Fitting an antibody Fv to a YcgL domain

The surface covered by this antibody combines an exposed stretch of backbone, a cluster of acidic side chains and a few small nonpolar patches. It belongs to the YcgL domain-containing protein BFR57_06410 from Idiomarinaceae. All structures and outcomes here are computed predictions, not laboratory measurements.

Target sequence: MLCDVFKSSKKSDTYLYLPLGSEFDELPEALVNHFGTPQKIMTINLDKRDQLARISVEELKQHLVEPGYYLQLPPQQESML

Starting Fv: VH: QVQLVQSGAEVKKPGSSVKVSCKASGGSLNKGRVSWVRQAPGQGLEWMGWILVLSGAINYAQKFQGRVIITADESSNTAYMELNSLKSEDTAVYYCAKRDSSYSYSSDKHRGYILTIWGQGTMVTVSS VL: DIVLTQTPLSLPVSLGDQASISCRSSQSLLTFDNDNLLHWYLQKPGQSPKLLIYKASNRFSGVPDRFSGSGSGTDFTLKISRVEAEDLGVYFCSQNLQRPRYTFGAGTKLELK

Computed backbone of the complex, before any changes:
């Protein structure tokens, strides 16, 4: 599974993972407005890895199937959940 | 501008498999999900699953999990739906469908995941 | 999954009548952005479904203004102010709140008396 990674224009250290070919316009409107204009920073082949820095590939793939994206917030916010 | 053209009608025996094709013209299948929806005679619409062609990401409706295989060939701009272990209840028109990717997120009319482009349908008849 | 219940399942009409079709959702389809993710399709005999109304009340491009959608949350209505022959067919409501899944209603057949 190929995955695009976008950086938020509005929120620092905030990233959005989409499966390659997924379109930003199809995401929830609140997410689009909060994230701002996406800046694509890389494409990852998830079949060549087991782990990313903050999430397993298995867990990421589950999010990319449903709800169809993964929103990675700054570590302080995410660690409290 | 994207058009979806499906393969022709098929007649199958119970226990066999069918593979329906969906070829795009006037645009690429690489943008957005290609979804598969079926309709039994006189019945409603039933979502089967989707594929993102470039990523290889797929999702199947639970009812079809284990019997349906959705694939794509990027080079031929074609998606496929294979349904295995056919029963008489699988007699239906099978559609491929997708959202129109020609609009940006600044256009409110087509924002979101709404199926606006449909293939012509493929009748699959399962009879002994 | 979210269940959509349409009523009636069959709606006999005369040309020129007003028609009203109901769709009820088992869960609210209203988002934080005040969008209702409920859509209406028409399937004419021998044709694929075509989008009529998106987000409960917005007419899709090329749809006549005799079609109107209303409702919020769990209860939605499609109205046709003056039924024409080209309006005959099966009307489906659909939801996509549970992205990227779809659910369809069973359909309402609009047919001549």
């Amino acid at each position: 599974m190929l995955c695009d990674v976008f950086k938020s224009s509005k929120k620092s250290d905030t990233y959005l993972y989409l499966p390659l070919g997924s379109e930003f316009d199809e995401l929830p409107e609140a997410l689009v407005n909060h994230f701002g204009t996406p800046q694509k920073i890389m494409t990852i082949n998830l079949d060549k890895r087991d782990q990313l820095a903050r999430i397993s590939v298995e867990e990421l793939k589950q999010h990319l199937v449903e709800p169809g994206y993964y929103l990675q917030l700054p570590p302080q916010q995410e660690s409290m959940l | 501008q994207v058009q979806l053209v499906q393969s022709g009608a098929e007649v199958k025996k119970p226990g066999s498999s069918v593979k329906v094709s969906c070829k795009a013209s006037g645009g690429s299948l690489n943008k957005g999900r290609v979804s598969w929806v079926r309709q039994a005679p006189g019945q409603g619409l039933e979502w089967m699953g989707w594929i993102l062609v470039l990523s290889g990401a797929i999702n199947y409706a639970q009812k079809f999990q284990g019997r349906v295989i959705i694939t794509a060939d990027e080079s031929s701009n074609t998606a496929y739906m294979e349904l295995n272990s056919l029963k008489s209840e699988d007699t239906a028109v099978y559609y491929c469908a997708k959202r129109d990717s020609s609009y940006s997120y600044s256009s409110d009319k087509h924002r979101g995941y709404i199926l606006t482009i449909w293939g012509q349908g493929t009748m699959v008849t399962v009879s002994s | 999954d979210i269940v959509l219940t349409q009523t009636p399942l069959s709606l006999p009409v005369s040309l020129g009548d007003q028609a009203s079709i109901s769709c009820r959702s088992s869960q609210s389809l209203l988002t934080f952005d005040n969008d209702n993710l409920l859509h209406w399709y028409l399937q004419k005999p021998g044709q694929s479904p075509k989008l009529l109304i998106y987000k409960a009340s917005n007419r899709f491009s090329g749809v006549p203004d005799r079609f109107s959608g209303s409702g919020s949350g769990t209860d939605f209505t499609l109205k046709i102010s003056r039924v024409e022959a080209e309006d005959l067919g099966v009307y489906f409501c659909s939801q996509n709140l549970q992205r990227p899944r779809y659910t369809f209603g069973a359909g309402t057949k609009l047919e001549l008396k």

Binder residues carry H: for the heavy chain or L: for the light, and unprefixed residues are the target's. Numbering is sequential along each chain rather than by an antibody scheme.

At the start, CDR-H2 lies against Met1, Leu2, Pro19 to Ser22, and Val65. CDR-H3 faces the acidic stretch from Glu23 to Glu29, while the light chain reaches Pro28, Ala30 and Glu66.

In trial 1, after H:D108S + L:Q98H, the binder is predicted to hold the target more tightly than the starting design does. H:Asp108 in CDR-H3 sits near the like-charged Glu29, whereas serine is neutral and makes no lasting contact. In CDR-L3, histidine grazes Pro67 where glutamine has no regular partner. H:Arg99 also gains a salt bridge to Glu26, and L:Pro100 leaves Glu66. Relief of repulsion is a plausible cause, though neither swap is tested alone. Both are kept.

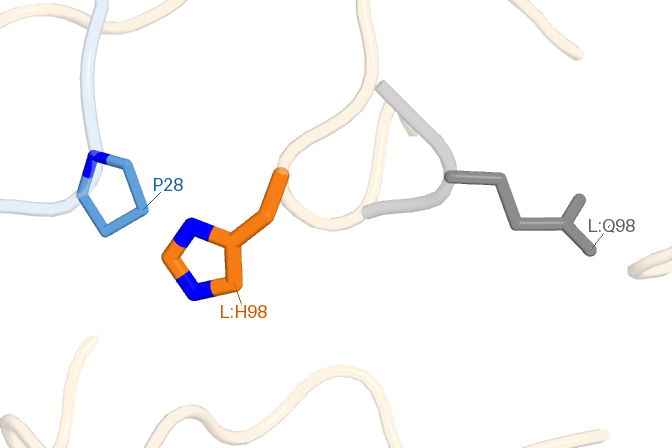
L:Q98H near Pro28, with the old binder laid onto the new pose, the old side chain gray, the new one orange and the target blue. The close-ups each come from a single predicted structure, whose polar contacts are dashed; the description keeps to bonds found in a majority of the models.

In trial 2, predicted affinity improves after L:L37Y. Leucine at this CDR-L1 position does not engage the target, while the longer tyrosine just reaches Pro28. Aromatic rings pair well with proline, although so light a touch may be only part of the explanation. The swap is kept.

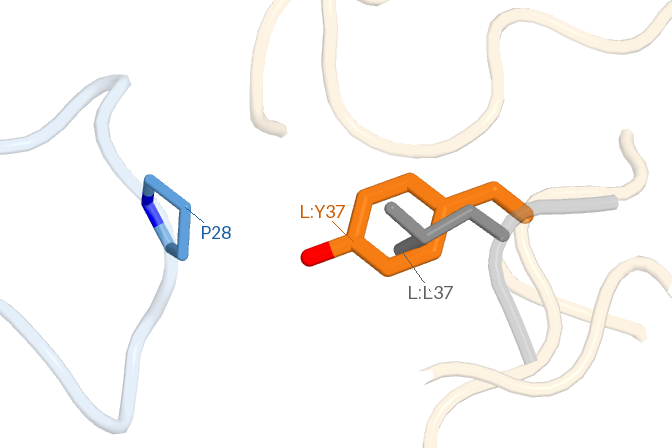
L:L37Y beside target Pro28.

In trial 3, incorporating H:S101N + H:Y113N is expected to reduce affinity sharply. In CDR-H3, H:Ser101 hydrogen-bonds to Glu23 and H:Tyr113 rests against Glu26, but the asparagines only brush these partners. L:Arg99 also gives up a salt bridge to Glu66 as it moves toward Glu26 and Leu27. A looser grip on the acids probably explains the loss, which cannot be assigned to either swap. Both are dropped.

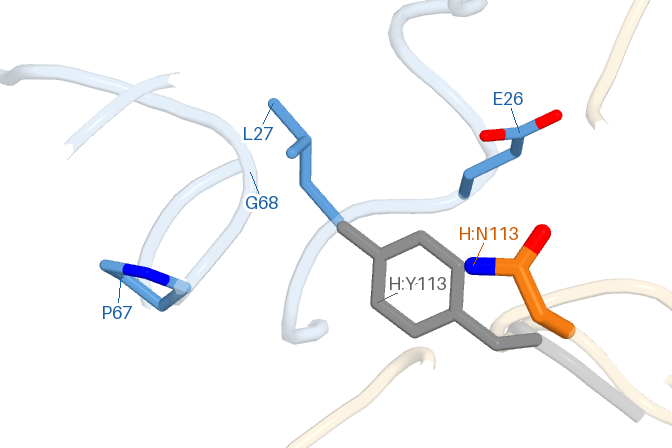
H:Y113N with target Glu26, Leu27, Pro67 and Gly68.

In trial 4, the binder carrying H:I58L has a modelled association on par with the best design so far. Both side chains merely skim Val65 from CDR-H2, so exchanging these nonpolar isomers apparently changes little. Isoleucine stays.

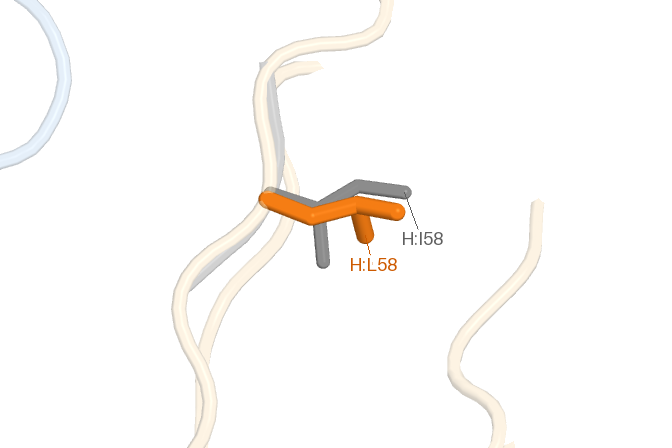
H:I58L, with no target residue near enough to draw.

In trial 5, H:R99K gives weaker computed binding. Lysine preserves this CDR-H3 residue's salt bridges to Glu23, Asp25 and Glu26, but loses its packing against Asp25, and light-chain contacts with Pro28 and Ala30 slip. Charge alone seems insufficient: arginine's broad, flat guanidinium group may fit the cluster better. Arginine stays.

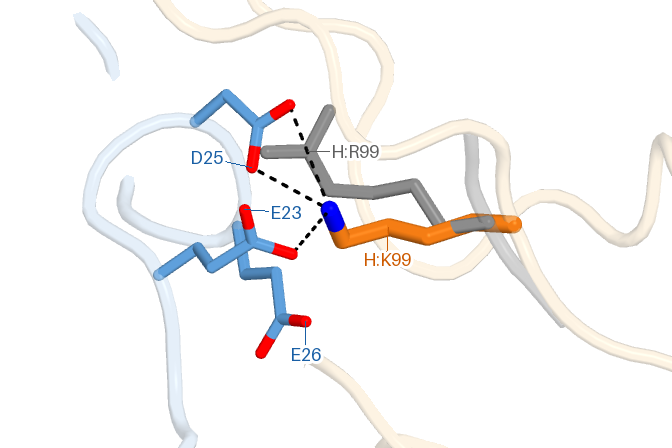
H:R99K among target Glu23, Asp25 and Glu26.

In trial 6, the prediction for H:N30M + L:P100G is much worse. Position H:30 in CDR-H1 only grazes Gly21 with either side chain. In CDR-L3, glycine loses proline's faint contacts with Val65 and Pro67, and neighboring L:Arg99 loses its salt bridge to Glu66. A more flexible loop could be responsible, but methionine may contribute too. Neither is kept.

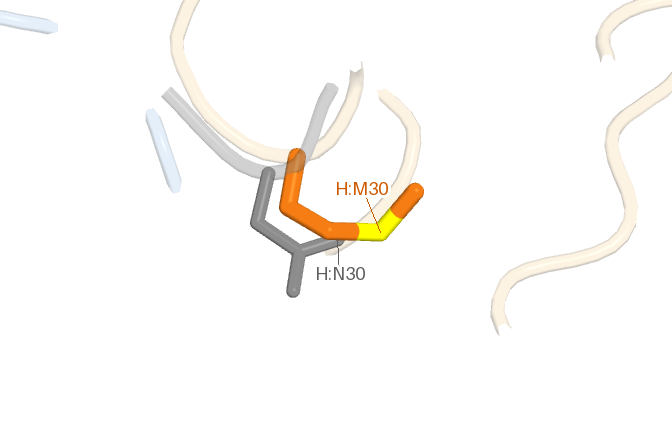
H:N30M, with no target residue close enough to appear.

In trial 7, after H:A57G + L:D33V, the binder is predicted to hold on far more loosely than the best design so far. Beforehand, H:Ala57 in CDR-H2 sits against Met1 and L:Asp33 in CDR-L1 against Ala30. The variant cannot be placed reliably on the target, so contacts cannot show which swap does the harm. Both are discarded.

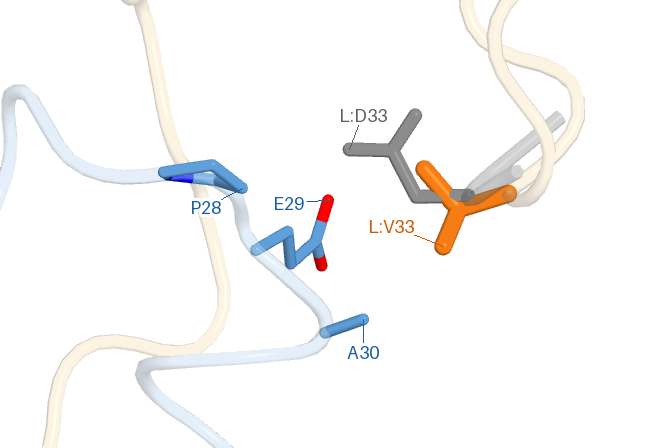
L:D33V with target Pro28, Glu29 and Ala30.

In trial 8, predicted affinity falls steeply after H:S55W. H:Ser55 in CDR-H2 nestles against Pro19 and Leu20, its backbone hydrogen-bonded to those of Leu2 and Leu20. The tryptophan variant has no dependable pose. Backbone pairing requires a close approach, which a bulky indole probably prevents. Serine stays.

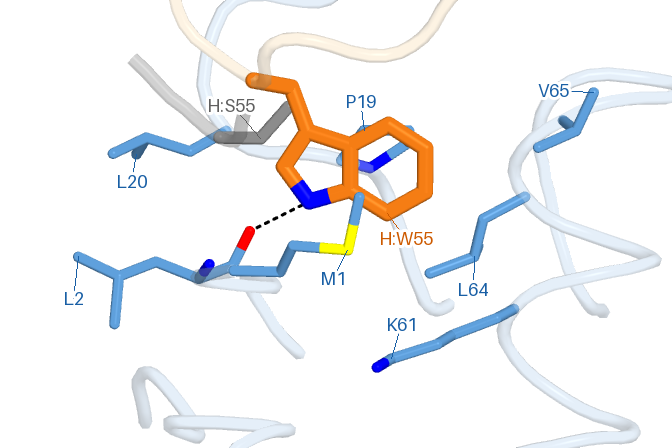
H:S55W amid target residues including Met1, Leu2, Pro19 and Leu20.

In trial 9, incorporating L:Y37F is expected to reduce affinity. Removing the hydroxyl also removes the light contact with Pro28. Since leucine and phenylalanine both fall short here, tyrosine's extra reach or polar tip seems to matter beyond its ring. Tyrosine is retained.

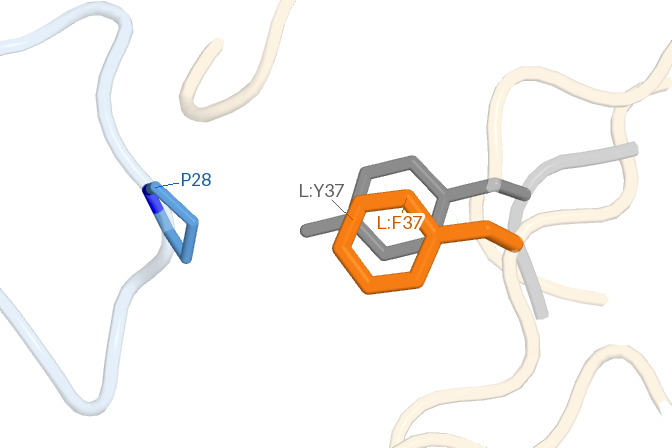
L:Y37F with target Pro28.

In trial 10, with H:Y113N + L:P100Y, modelled association is favored over the best design so far. H:Asn113 keeps tyrosine's packing against Glu26 and adds a hydrogen bond to its backbone. Where proline only skims the surface, L:Tyr100 lies against Pro67 and hydrogen-bonds to Glu26. L:Arg99 gains bonds to the backbones of Glu26 and Pro67, and H:Arg111 meets Asp25, although some light-chain packing is lost. Both chains now converge on Glu26, which plausibly explains the gain. H:Asn113 makes no such bond in trial 3, so its role appears to depend on its surroundings. Both swaps are kept.

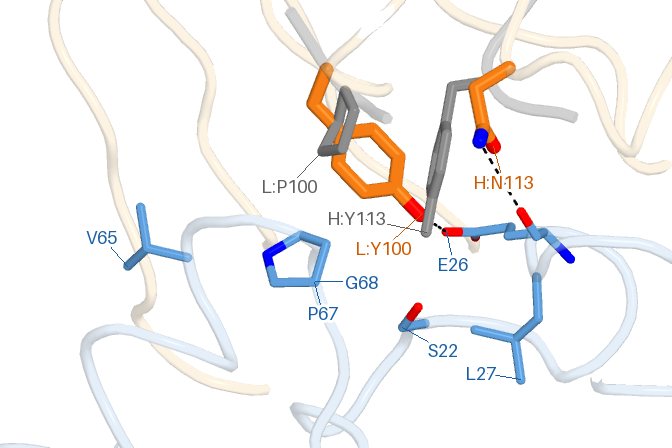
H:Y113N + L:P100Y with target residues including Glu26, Val65 and Pro67.

In trial 11, H:L54I + L:R99E gives much weaker computed binding. Beforehand, H:Leu54 in CDR-H2 covers Leu20 and Gly21, while L:Arg99 in CDR-L3 bonds to the target backbone and leans on Pro67 and Tyr69. No trustworthy pose emerges afterward. Glutamate cannot donate arginine's hydrogen bonds and brings negative charge to an acidic surface, making it the likelier, though unproven, cause. Neither is kept.

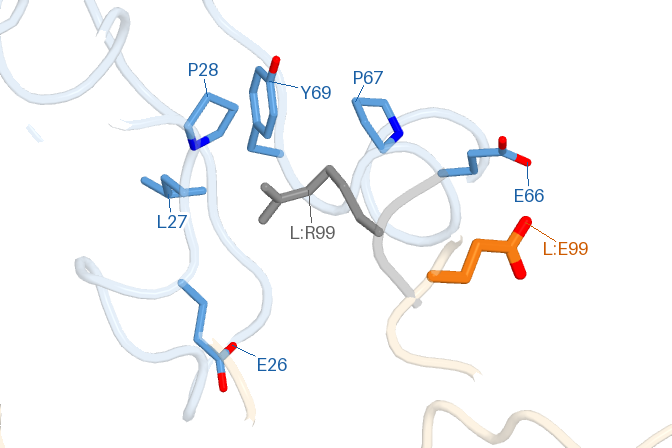
L:R99E with target residues including Glu26, Glu66, Pro67 and Tyr69.

In trial 12, the prediction for H:L52R is far worse. Leucine in CDR-H2 fits along Pro19, Leu20, Gly21 and Ser22, whereas arginine keeps only the ends of that stretch. It forms a salt bridge to Glu26, but H:Arg99 loses its own. The swap apparently sacrifices snug packing merely to exchange one ion pair for another. Leucine stays.

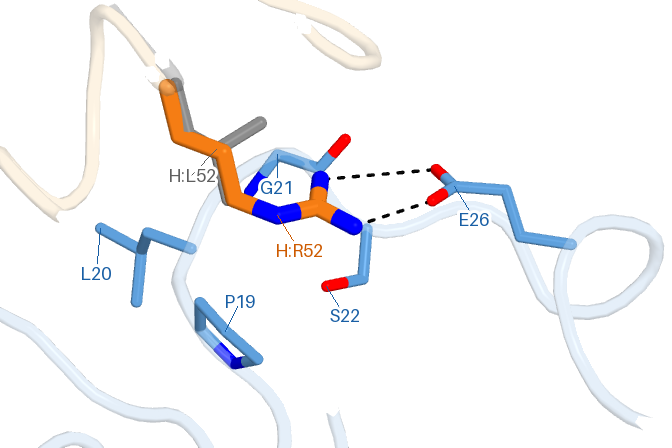
H:L52R with target Pro19 to Ser22 and Glu26.

In trial 13, after L:Y100G, the binder is predicted to grip much more loosely than the best design so far. Glycine loses both the hydrogen bond to Glu26 and the packing against Pro67, and the bridge from H:Arg99 to Glu26 also goes. This single swap suggests that the tyrosine matters, although glycine may also slacken the loop, as suspected in trial 6. Tyrosine stays.

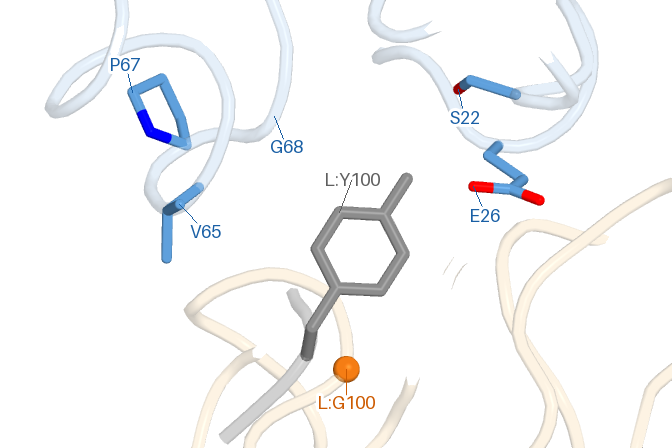
L:Y100G with target Ser22, Glu26, Val65, Pro67 and Gly68.

In trial 14, predicted affinity is reduced after H:L54I + H:N59Y. Within CDR-H2, isoleucine retains leucine's contact with Leu20 but misses Gly21, while tyrosine meets Val65 just as asparagine does. Packing against Asp25 and Tyr69 is lost elsewhere. Isoleucine's branching near the backbone may fit less well, but the two effects are not separated. Both are dropped.

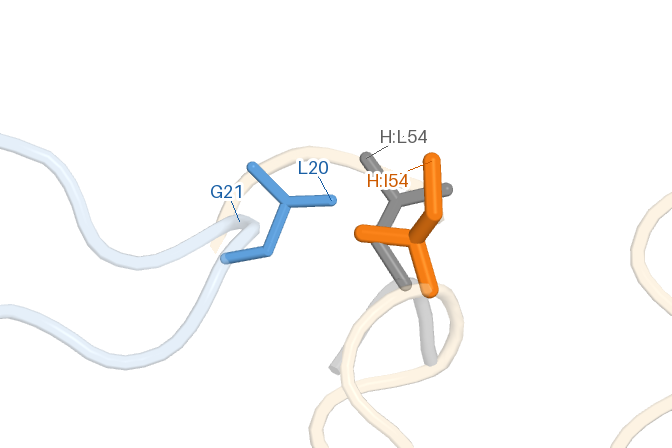
H:L54I beside target Leu20 and Gly21.

In trial 15, incorporating H:S55F + H:S101N is expected to cut affinity severely. The serines supply backbone pairing with Leu2 and Leu20 and a hydrogen bond to Glu23, and the variant finds no reliable placement. Crowding at H:55 would agree with trial 8, though H:S101N also features in the large loss of trial 3. Both serines stay.

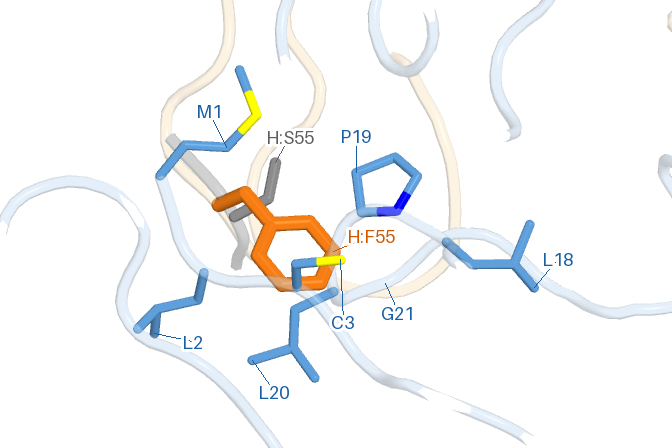
H:S55F, laid onto the earlier design's pose, with target residues including Met1, Leu2, Pro19 and Leu20.

In trial 16, with H:S55T, modelled association is strongly disfavored relative to the best design so far. Threonine still touches Leu20, but loses Pro19 and the backbone hydrogen bonds to Leu2 and Leu20. Nearby, H:Ala57 leaves Met1 and H:Leu52 leaves Ser22. Even one added methyl group seems enough to unseat this loop. Serine stays.

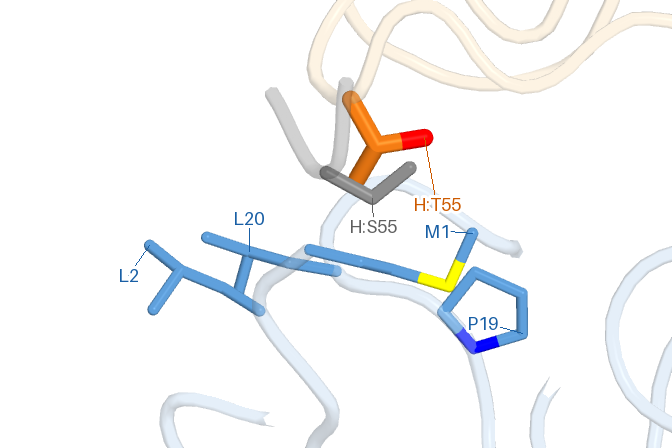
H:S55T with target Met1, Leu2, Pro19 and Leu20.

The best design overall comes from trial 10. It carries H:D108S + H:Y113N + L:L37Y + L:Q98H + L:P100Y and is predicted to bind far better than the starting Fv.

Final Fv: VH: QVQLVQSGAEVKKPGSSVKVSCKASGGSLNKGRVSWVRQAPGQGLEWMGWILVLSGAINYAQKFQGRVIITADESSNTAYMELNSLKSEDTAVYYCAKRDSSYSYSSSKHRGNILTIWGQGTMVTVSS VL: DIVLTQTPLSLPVSLGDQASISCRSSQSLLTFDNDNYLHWYLQKPGQSPKLLIYKASNRFSGVPDRFSGSGSGTDFTLKISRVEAEDLGVYFCSQNLHRYRYTFGAGTKLELK

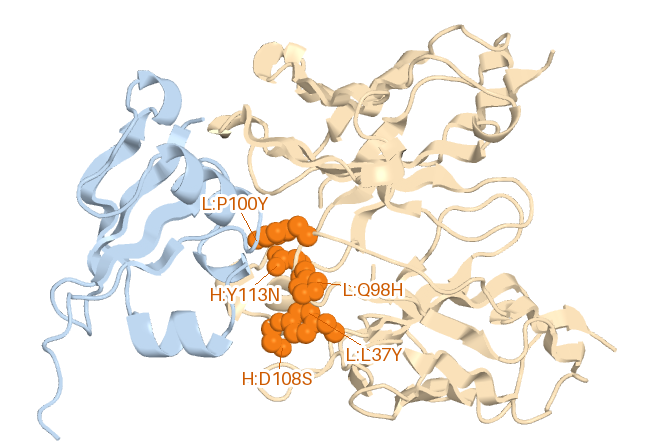
The final complex, with the target pale blue, the binder pale orange and side chains that differ from the start as orange spheres.

The predictions favor a binder that fits closely along the target's exposed backbone. This calls for a small serine at H:55, pairing with Leu2 and Leu20, supported by leucine at H:52 and probably at H:54. At the acidic cluster they favor arginine over lysine at H:99, in the company of the hydrogen-bond donors H:Ser101, H:Asn113 and L:Arg99 and a neutral residue at H:108. Tyrosine is preferred at L:100, where it spans Glu26 and Pro67, and at L:37, near Pro28.

The changes to avoid are added bulk or branching at H:55, arginine at H:52, glycine at L:100 and phenylalanine at L:37. On the less direct evidence of paired swaps, the predictions also disfavor asparagine at H:101 and acidic side chains at H:108 or L:99, where they would face the target's own negative charge.